# Side-chain replacements in a minibinder for YigI

The target is the medium/long-chain acyl-CoA thioesterase YigI.

Target sequence: MLNDQQQQWTGHITAENQSDINMILEQLCIAFNSSPFYTHNNLKMRVVDGQIEGYVEMAAHLIGNVKFQILHGGVSATILDSMGGVVAMSELYRRSTPETFEETTKKVGKLATLDLRVDYLAPGRGKYFIAKAQVVRLGRKSCLMRMDLHNDQGIHIATGTASYVY

Starting binder: MTKEEAIREFFEKMMETDNPYEAVAEYAEYFEDMSVDELIDKLLPVLKEIARENPDKRREALKAFLRFLTVSVGTGSGRPRRRRRR

The predicted pose of the binder on its target:
């Protein structure tokens, strides 16, 4: 456990302080939710049980297949890509220490998608959709993430893998 | 205004709003030529100064800084551009 002087001196956020990691998760969600792209497309991130999840409420402007009222595949890809990125950011901070805070911050600020593959498993029907991401590998300069999208009834709509560089 | 003055004003603006995209847009012309690393190197001393001089504002300053980091992230916009070969 770190004393107050060490925390102030380093200006750090680490996984050793649970309230700091929860604060990080909340601020990442607030910022992503503020973006014009998220605002225009009704995309949201939220903290659930100490993890960030993506949330999309179905709406007429998100329909890609009008005849069948199916969520646009681009919306699915967007939220999965964003989920992989934000969860990677949170995991980089979870592993940081006072000594690595500035290095970690520069990685988080530079994080970018290298590639994304999405497999569409079922028609995107539902009242809302939940996106989750998990780390496959978190390396020094890049990571591999896996993401999944389910509807309100638990049907698996899409799955994806993505690499991010930092 | 100088870039140094803009950095401080930008940080103060970030503390006034939850929306970092608005603050960045207002000051974008002063930061166009800075790398993400350069901007972070200039913002961190301001954060530390605020935290030292006004302990009651430490947490709010840190929150504002964290919200800023998402603006520079390239999810959905693609990977960093490579130098073109000639």
């Amino acid at each position: 456990m770190l004393n107050d002087q060490q925390q102030q001196w380093t200006g750090h956020i680490t996984a050793e302080n649970q309230s700091d990691i929860n604060m990080i998760l909340e601020q990442l969600c607030i910022a992503f939710n503020s973006s014009p792209f998220y605002t225009h497309n009704n995309l949201k991130m939220r903290v659930v049980d100490g993890q960030i999840e993506g949330y999309v409420e179905m709406a007429a402007h998100l329909i890609g297949n009008v005849k069948f009222q199916i969520l646009h595949g681009g919306v699915s890809a967007t939220i999965l890509d964003s989920m992989g990125g934000v969860v990677a950011m949170s995991e980089l901070y979870r592993r940081s220490t006072p000594e690595t805070f500035e290095e970690t911050t520069k990685k988080v600020g530079k994080l970018a998608t290298l590639d994304l593959r999405v497999d569409y498993l079922a028609p995107g029907r539902g009242k809302y959709f939940i996106a989750k991401a998990q780390v496959v590998r978190l390396g020094r300069k890049s990571c591999l993430m896996r993401m999944d999208l389910h509807n309100d009834q638990g049907i698996h709509i899409a799955t994806g893998t993505a690499s991010y560089v930092y | 205004m100088t870039k140094e003055e803009a950095i401080r004003e930008f940080f103060e603006k970030m503390m006034e709003t939850d929306n970092p995209y608005e603050a960045v847009a207002e000051y974008a012309e002063y930061f166009e030529d800075m790398s993400v690393d350069e901007l972070i190197d200039k913002l961190l001393p301001v954060l530390k100064e605020i935290a030292r001089e006004n302990p009651d504002k430490r947490r709010e300053a840190l929150k504002a800084f964290l919200r800023f980091l998402t603006v520079s992230v390239g999810t959905g916009s693609g990977r960093p551009r490579r130098r073109r070969r000639r």

All structures and outcomes here are model predictions, and none has been tested by experiment.

## V to S at position 73

Does V to S at position 73 improve binding, or is it a liability? It improves predicted binding. In the loop after the binder's fourth helix, V73 rests against the target's M89 and L111. Serine keeps the L111 contact and adds a backbone-to-backbone hydrogen bond with target G109, although binder I40 and L69 lose some packing. A smaller side chain may let the loop settle more comfortably. This candidate becomes the baseline.

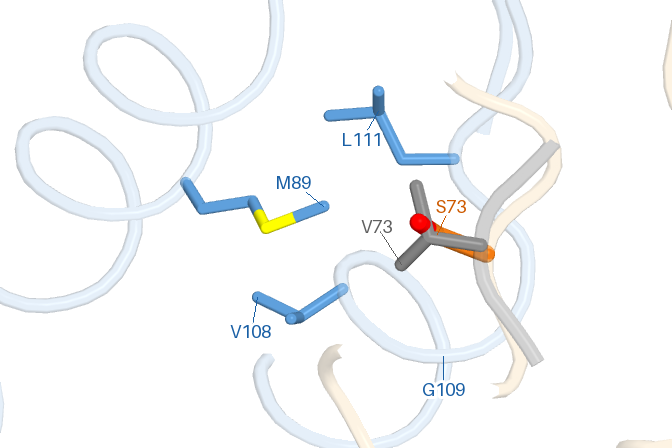
V to S at position 73, with the old side chain in gray, the new one in orange, and target M89, V108, G109 and L111 in blue. Each close-up shows one of several predicted models, with close polar atoms joined by dashes; only those that persist from model to model count as bonds in the text.

## R to L at position 81

How does binding shift, if at all, with R to L at position 81? It isn't predicted to shift. In the binder's tail, arginine only grazes target V165, and leucine only grazes target L114. Neither seems engaged enough for the choice between charged and hydrophobic to matter. R81 stays.

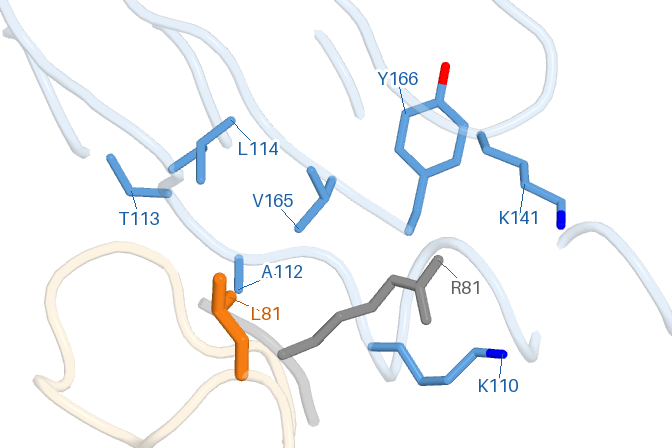
R to L at position 81, with nearby target residues including L114 and V165.

## L to R at position 66

What does L to R at position 66 do to affinity? It sharply reduces predicted affinity. From helix 4, binder L66 nestles among the target's M23, I24, Q27 and Y93. With arginine, the binder cannot be placed reliably, so there are no new contacts to interpret. The likely problem is burying a long, charged side chain in a mostly hydrophobic patch. The baseline keeps L66.

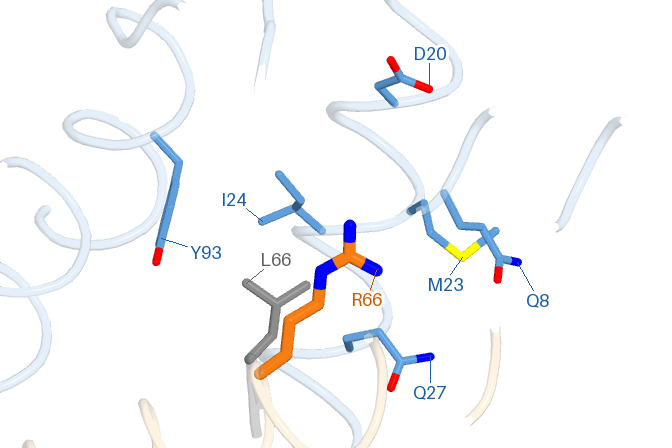
L to R at position 66, with target M23, I24, Q27 and Y93.

## T to V at position 75

If T to V at position 75 were the only difference from the baseline, would binding remain the same? No, it is predicted to increase. Binder T75, in the loop, contacts target G85 and Y164. Valine keeps G85 and trades Y164 for the target's F32, S82 and L111.

The two side chains are similar in shape, but valine has a methyl where threonine has a hydroxyl, which probably suits these largely nonpolar neighbors. The gain comes despite some losses, including a hydrogen bond from the backbone of binder G76 to target D81. The baseline now carries S73 and V75.

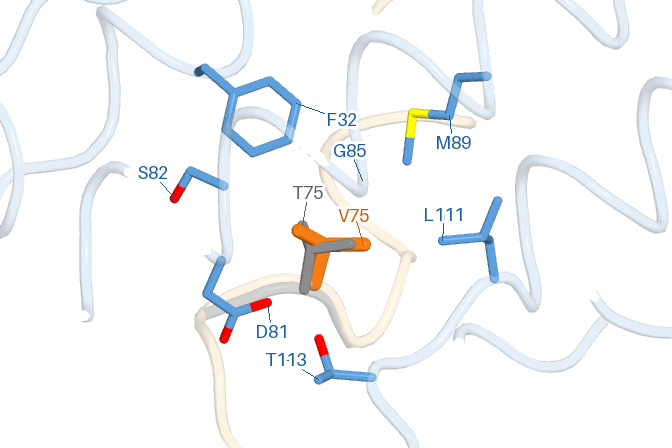
T to V at position 75, with target F32, S82, G85 and L111.

## K to A at position 63

Does K to A at position 63 push affinity up or down? In neither direction, the prediction suggests. Binder K63, on helix 4, lies against target M23 and Q27. Alanine keeps only Q27, and binder L66 also loses touch with M23. The lysine has no salt bridge to give up, and its extra packing appears dispensable. The replacement is not kept.

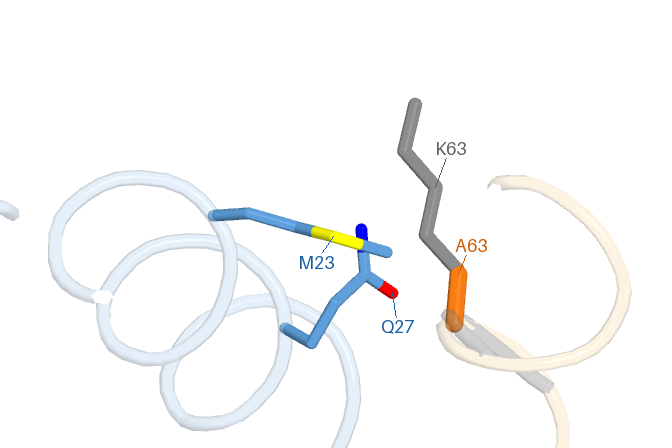
K to A at position 63, beside target M23 and Q27.

## S to G at position 77

Does binding survive S to G at position 77 intact? Yes, predicted binding holds. Neither residue makes lasting contact with the target from this loop position, so removing the side chain presumably costs little. Binder L69 picks up a contact with target G109 without evident benefit, and S77 stays.

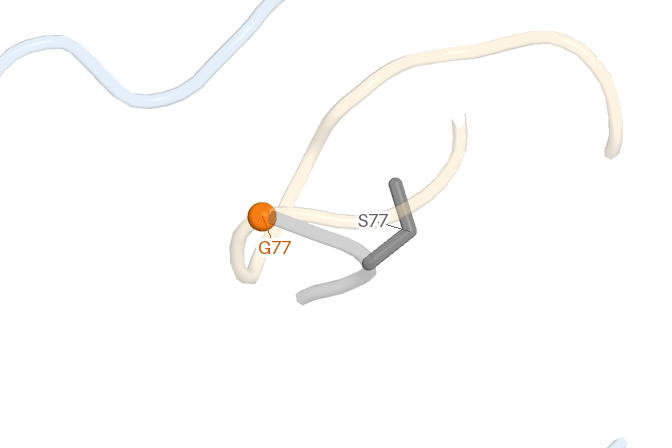
S to G at position 77, with no target residue near enough to show.

## G to A at position 76

Is G to A at position 76 a help or a liability? Neither; it is neutral in the prediction. The loop glycine skims target D81 and T113, whereas alanine reaches target F32. Binder V75 gains contact with target A112, and backbone hydrogen bonds form from binder V75 and R81 to target L111 and T113, respectively. The contacts don't explain why these additions bring no gain. The baseline keeps G76.

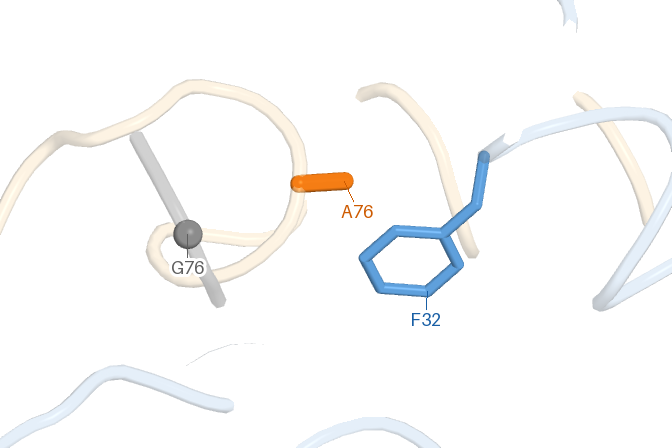
G to A at position 76, near target F32, with the old binder overlaid on the new pose.

## S to Y at position 73

Which way, if any, does binding shift with S to Y at position 73? Predicted binding shifts steeply downward. In the current baseline, S73 only brushes target M89, V108, G109 and L111. Tyrosine presses against the target's F32, G85, M89, L111, A112 and Y164, and hydrogen bonds to its D81 and T113.

Meanwhile, binder G74 loses its backbone hydrogen bond with target L111, and binder V75 loses target F32. The ring seems to crowd its own loop out of a favorable arrangement, so a longer list of contacts need not mean a better design. S73 stays.

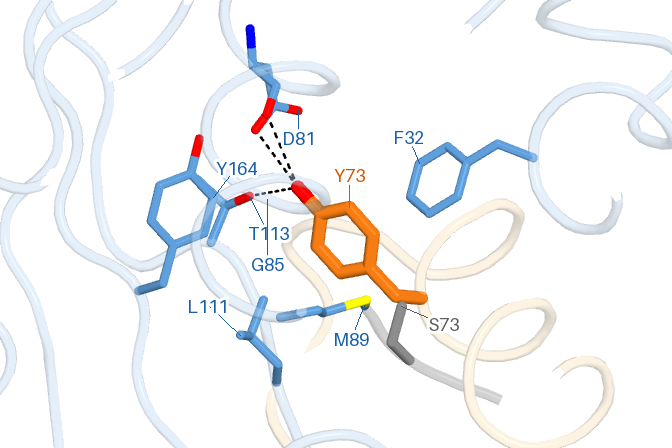
S to Y at position 73, with target F32, D81, G85, M89, L111, T113 and Y164.

## S to F at position 73

What does S to F at position 73 do to affinity? It greatly reduces computed affinity. In place of serine's light contacts, phenylalanine leans on target G109. Binder S72 loses its hydrogen bond to that residue's backbone, and binder K48 loses its salt bridge with target E102, which now lies near the like-charged binder D41.

The two aromatic replacements disturb different contacts but fare similarly. Since serine also outdoes valine, position 73 appears to favor a small residue. The baseline is unchanged.

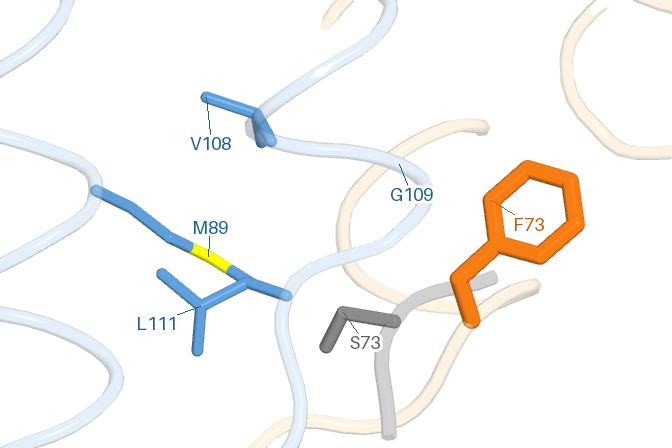
S to F at position 73, with target M89, V108, G109 and L111.

## L to A at position 69

With L to A at position 69 as the only change, would binding remain the same? Yes, it is expected to stay about the same. Binder L69, on helix 4, sits against target T105, while alanine hardly reaches that surface. New contacts from binder I40 to target T105, and from binder L62 and F65 to target F101, may compensate. L69 is retained, though its bulk seems optional.

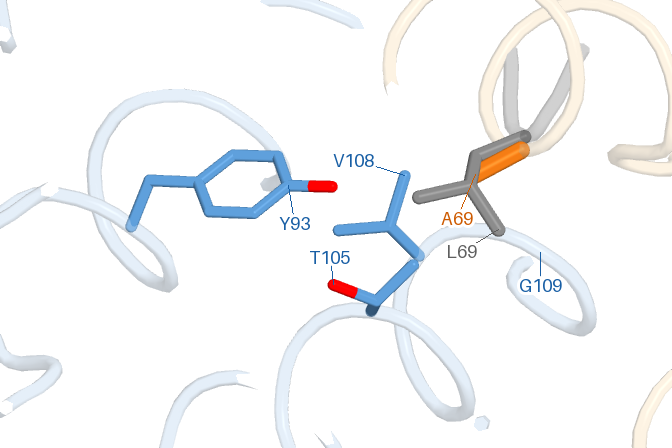
L to A at position 69, with target Y93, T105, V108 and G109.

## F to L at position 65

Does F to L at position 65 move affinity up or down? Far down, by prediction. Binder F65, also on helix 4, contacts target T105. Leucine keeps that contact and adds target F101, but binder R67 loses target I30, and binder S72 loses its hydrogen bond to target G109. The ring may help seat the helix in a way leucine cannot, though the local contacts alone don't account for so large a drop. F65 stays.

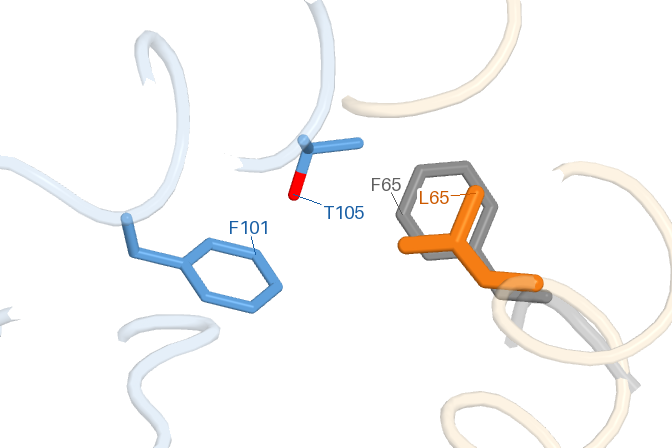
F to L at position 65, beside target F101 and T105.

## L to R at position 69

Does binding come through L to R at position 69 intact? No, modelled binding weakens severely. Arginine exchanges leucine's packing against target T105 for a hydrogen bond to its backbone. Binder L66 loses target M23, and the bond from binder S72 to target G109 disappears. Because alanine is tolerated here, the cause is more likely arginine's length or charge than the absence of leucine. The candidate is set aside.

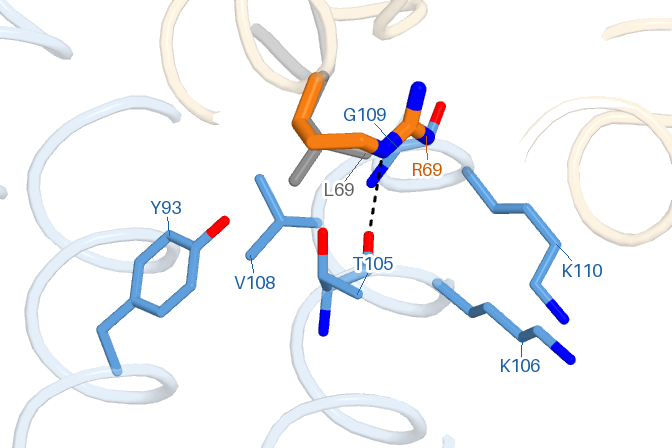
L to R at position 69, with target residues including Y93, T105 and G109.

## A to R at position 51

Does A to R at position 51 improve binding or hinder it? Neither; the predicted effect is neutral. Binder A51, on helix 3, has no persistent target partner, and arginine only just reaches target Q7. There is probably room at this edge for the charge to remain in water. A51 stays.

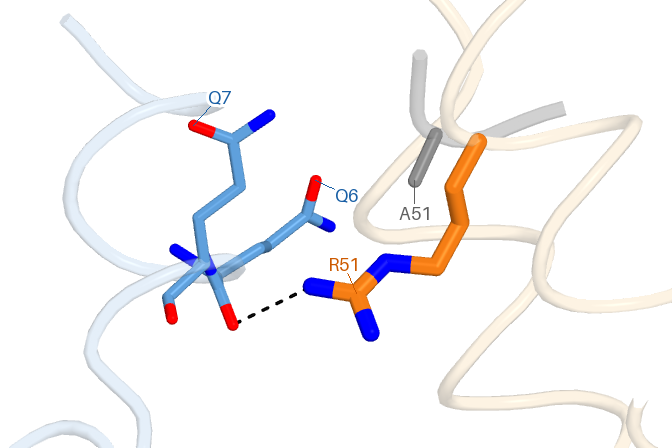
A to R at position 51, near target Q6 and Q7.

## Y to P at position 21

How does binding respond, if at all, to Y to P at position 21? It is predicted to fall a long way. Binder Y21, on helix 2, spans target S34, S35 and P36, while proline touches only S34. Binder G74 gains a backbone hydrogen bond with target T113, but binder S72 loses its bond to target G109. Both the missing ring and proline's constrained backbone could contribute. The baseline keeps Y21.

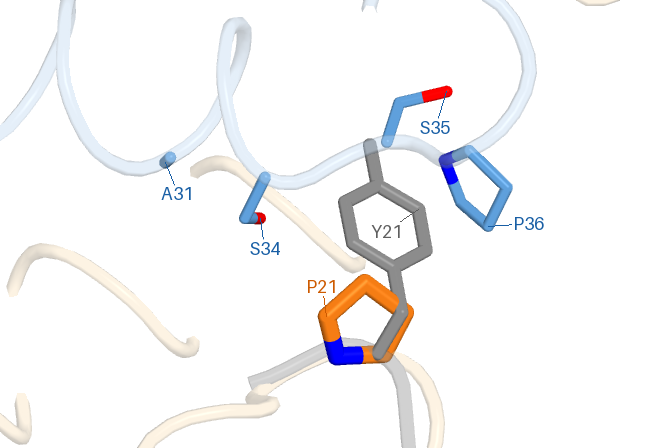
Y to P at position 21, with target A31, S34, S35 and P36.

## I to L at position 40

What happens to affinity with I to L at position 40? Predicted affinity drops. Binder I40, on helix 3, fits against target K106, whereas leucine makes only glancing contact with target K106 and G109. Nearby, binder V36 and D37 lose packing against target K110 and K106, respectively. Binder L44 and L62 gain contact with target W9, apparently too little to compensate. The side chains are equal in size, so branching probably matters here. I40 stays.

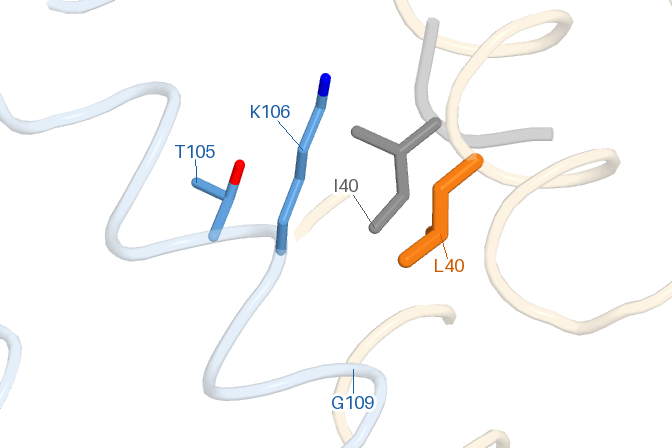
I to L at position 40, with target T105, K106 and G109.

## R to E at position 58

If only R to E at position 58 separated a candidate from the baseline, would binding remain the same? Yes, computed binding is about the same. On helix 4, arginine lightly touches target Q7 and T10. Glutamate forms a hydrogen bond with T10, while binder L62 loses target I13. These changes may offset each other, and the uncharged neighbors seem indifferent to the charge reversal. R58 is retained.

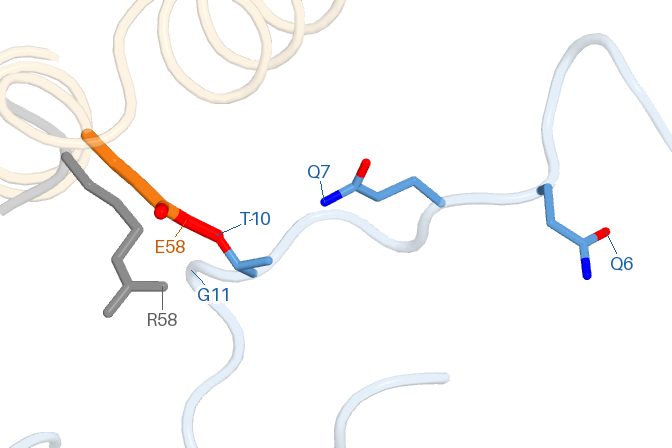
R to E at position 58, with target Q6, Q7, T10 and G11.

## The resulting design and what the predictions favor

The best design combines V to S at position 73 with T to V at position 75. It is predicted to be far better than the starting binder, and its interface is modelled with confidence.

Final binder: MTKEEAIREFFEKMMETDNPYEAVAEYAEYFEDMSVDELIDKLLPVLKEIARENPDKRREALKAFLRFLTVSSGVGSGRPRRRRRR

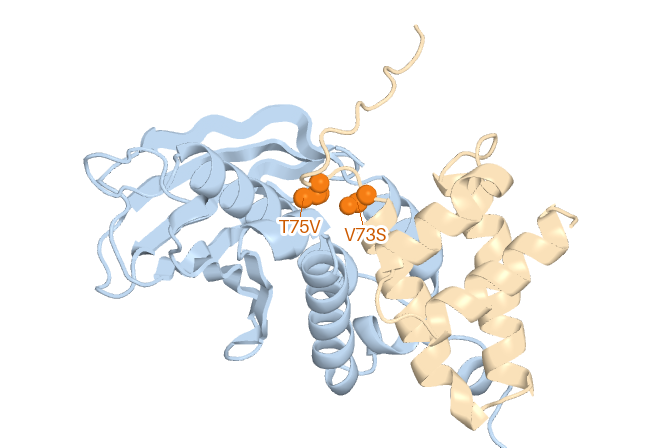
The final complex, with the target in pale blue, the binder in pale orange, and the side chains that differ from the start as orange spheres.

The predictions favor a hydrophobic face on binder helix 4, with leucine at 66 against target M23, I24, Q27 and Y93, and phenylalanine at 65 against target T105. They also prefer tyrosine to proline at binder position 21, and isoleucine to leucine at 40. Salt bridges join binder D37, D41, K48 and R59 to target K110, K106, E102 and D20, respectively, though no candidate replaces those residues.

In the binder's loop, the favored pairing is a small residue at 73 and a compact hydrophobic one at 75, facing target F32 and L111. The hydrogen bonds from binder S72 to target G109 and from binder G74 to target L111 look worth preserving, since their loss accompanies large predicted setbacks, even if it may not cause them.

Binder positions 51, 58, 63, 76, 77 and 81 tolerate the replacements tried, and 69 tolerates alanine. The predictions weigh most heavily against aromatic rings at 73, arginine at 66 or 69, leucine at 65 and proline at 21.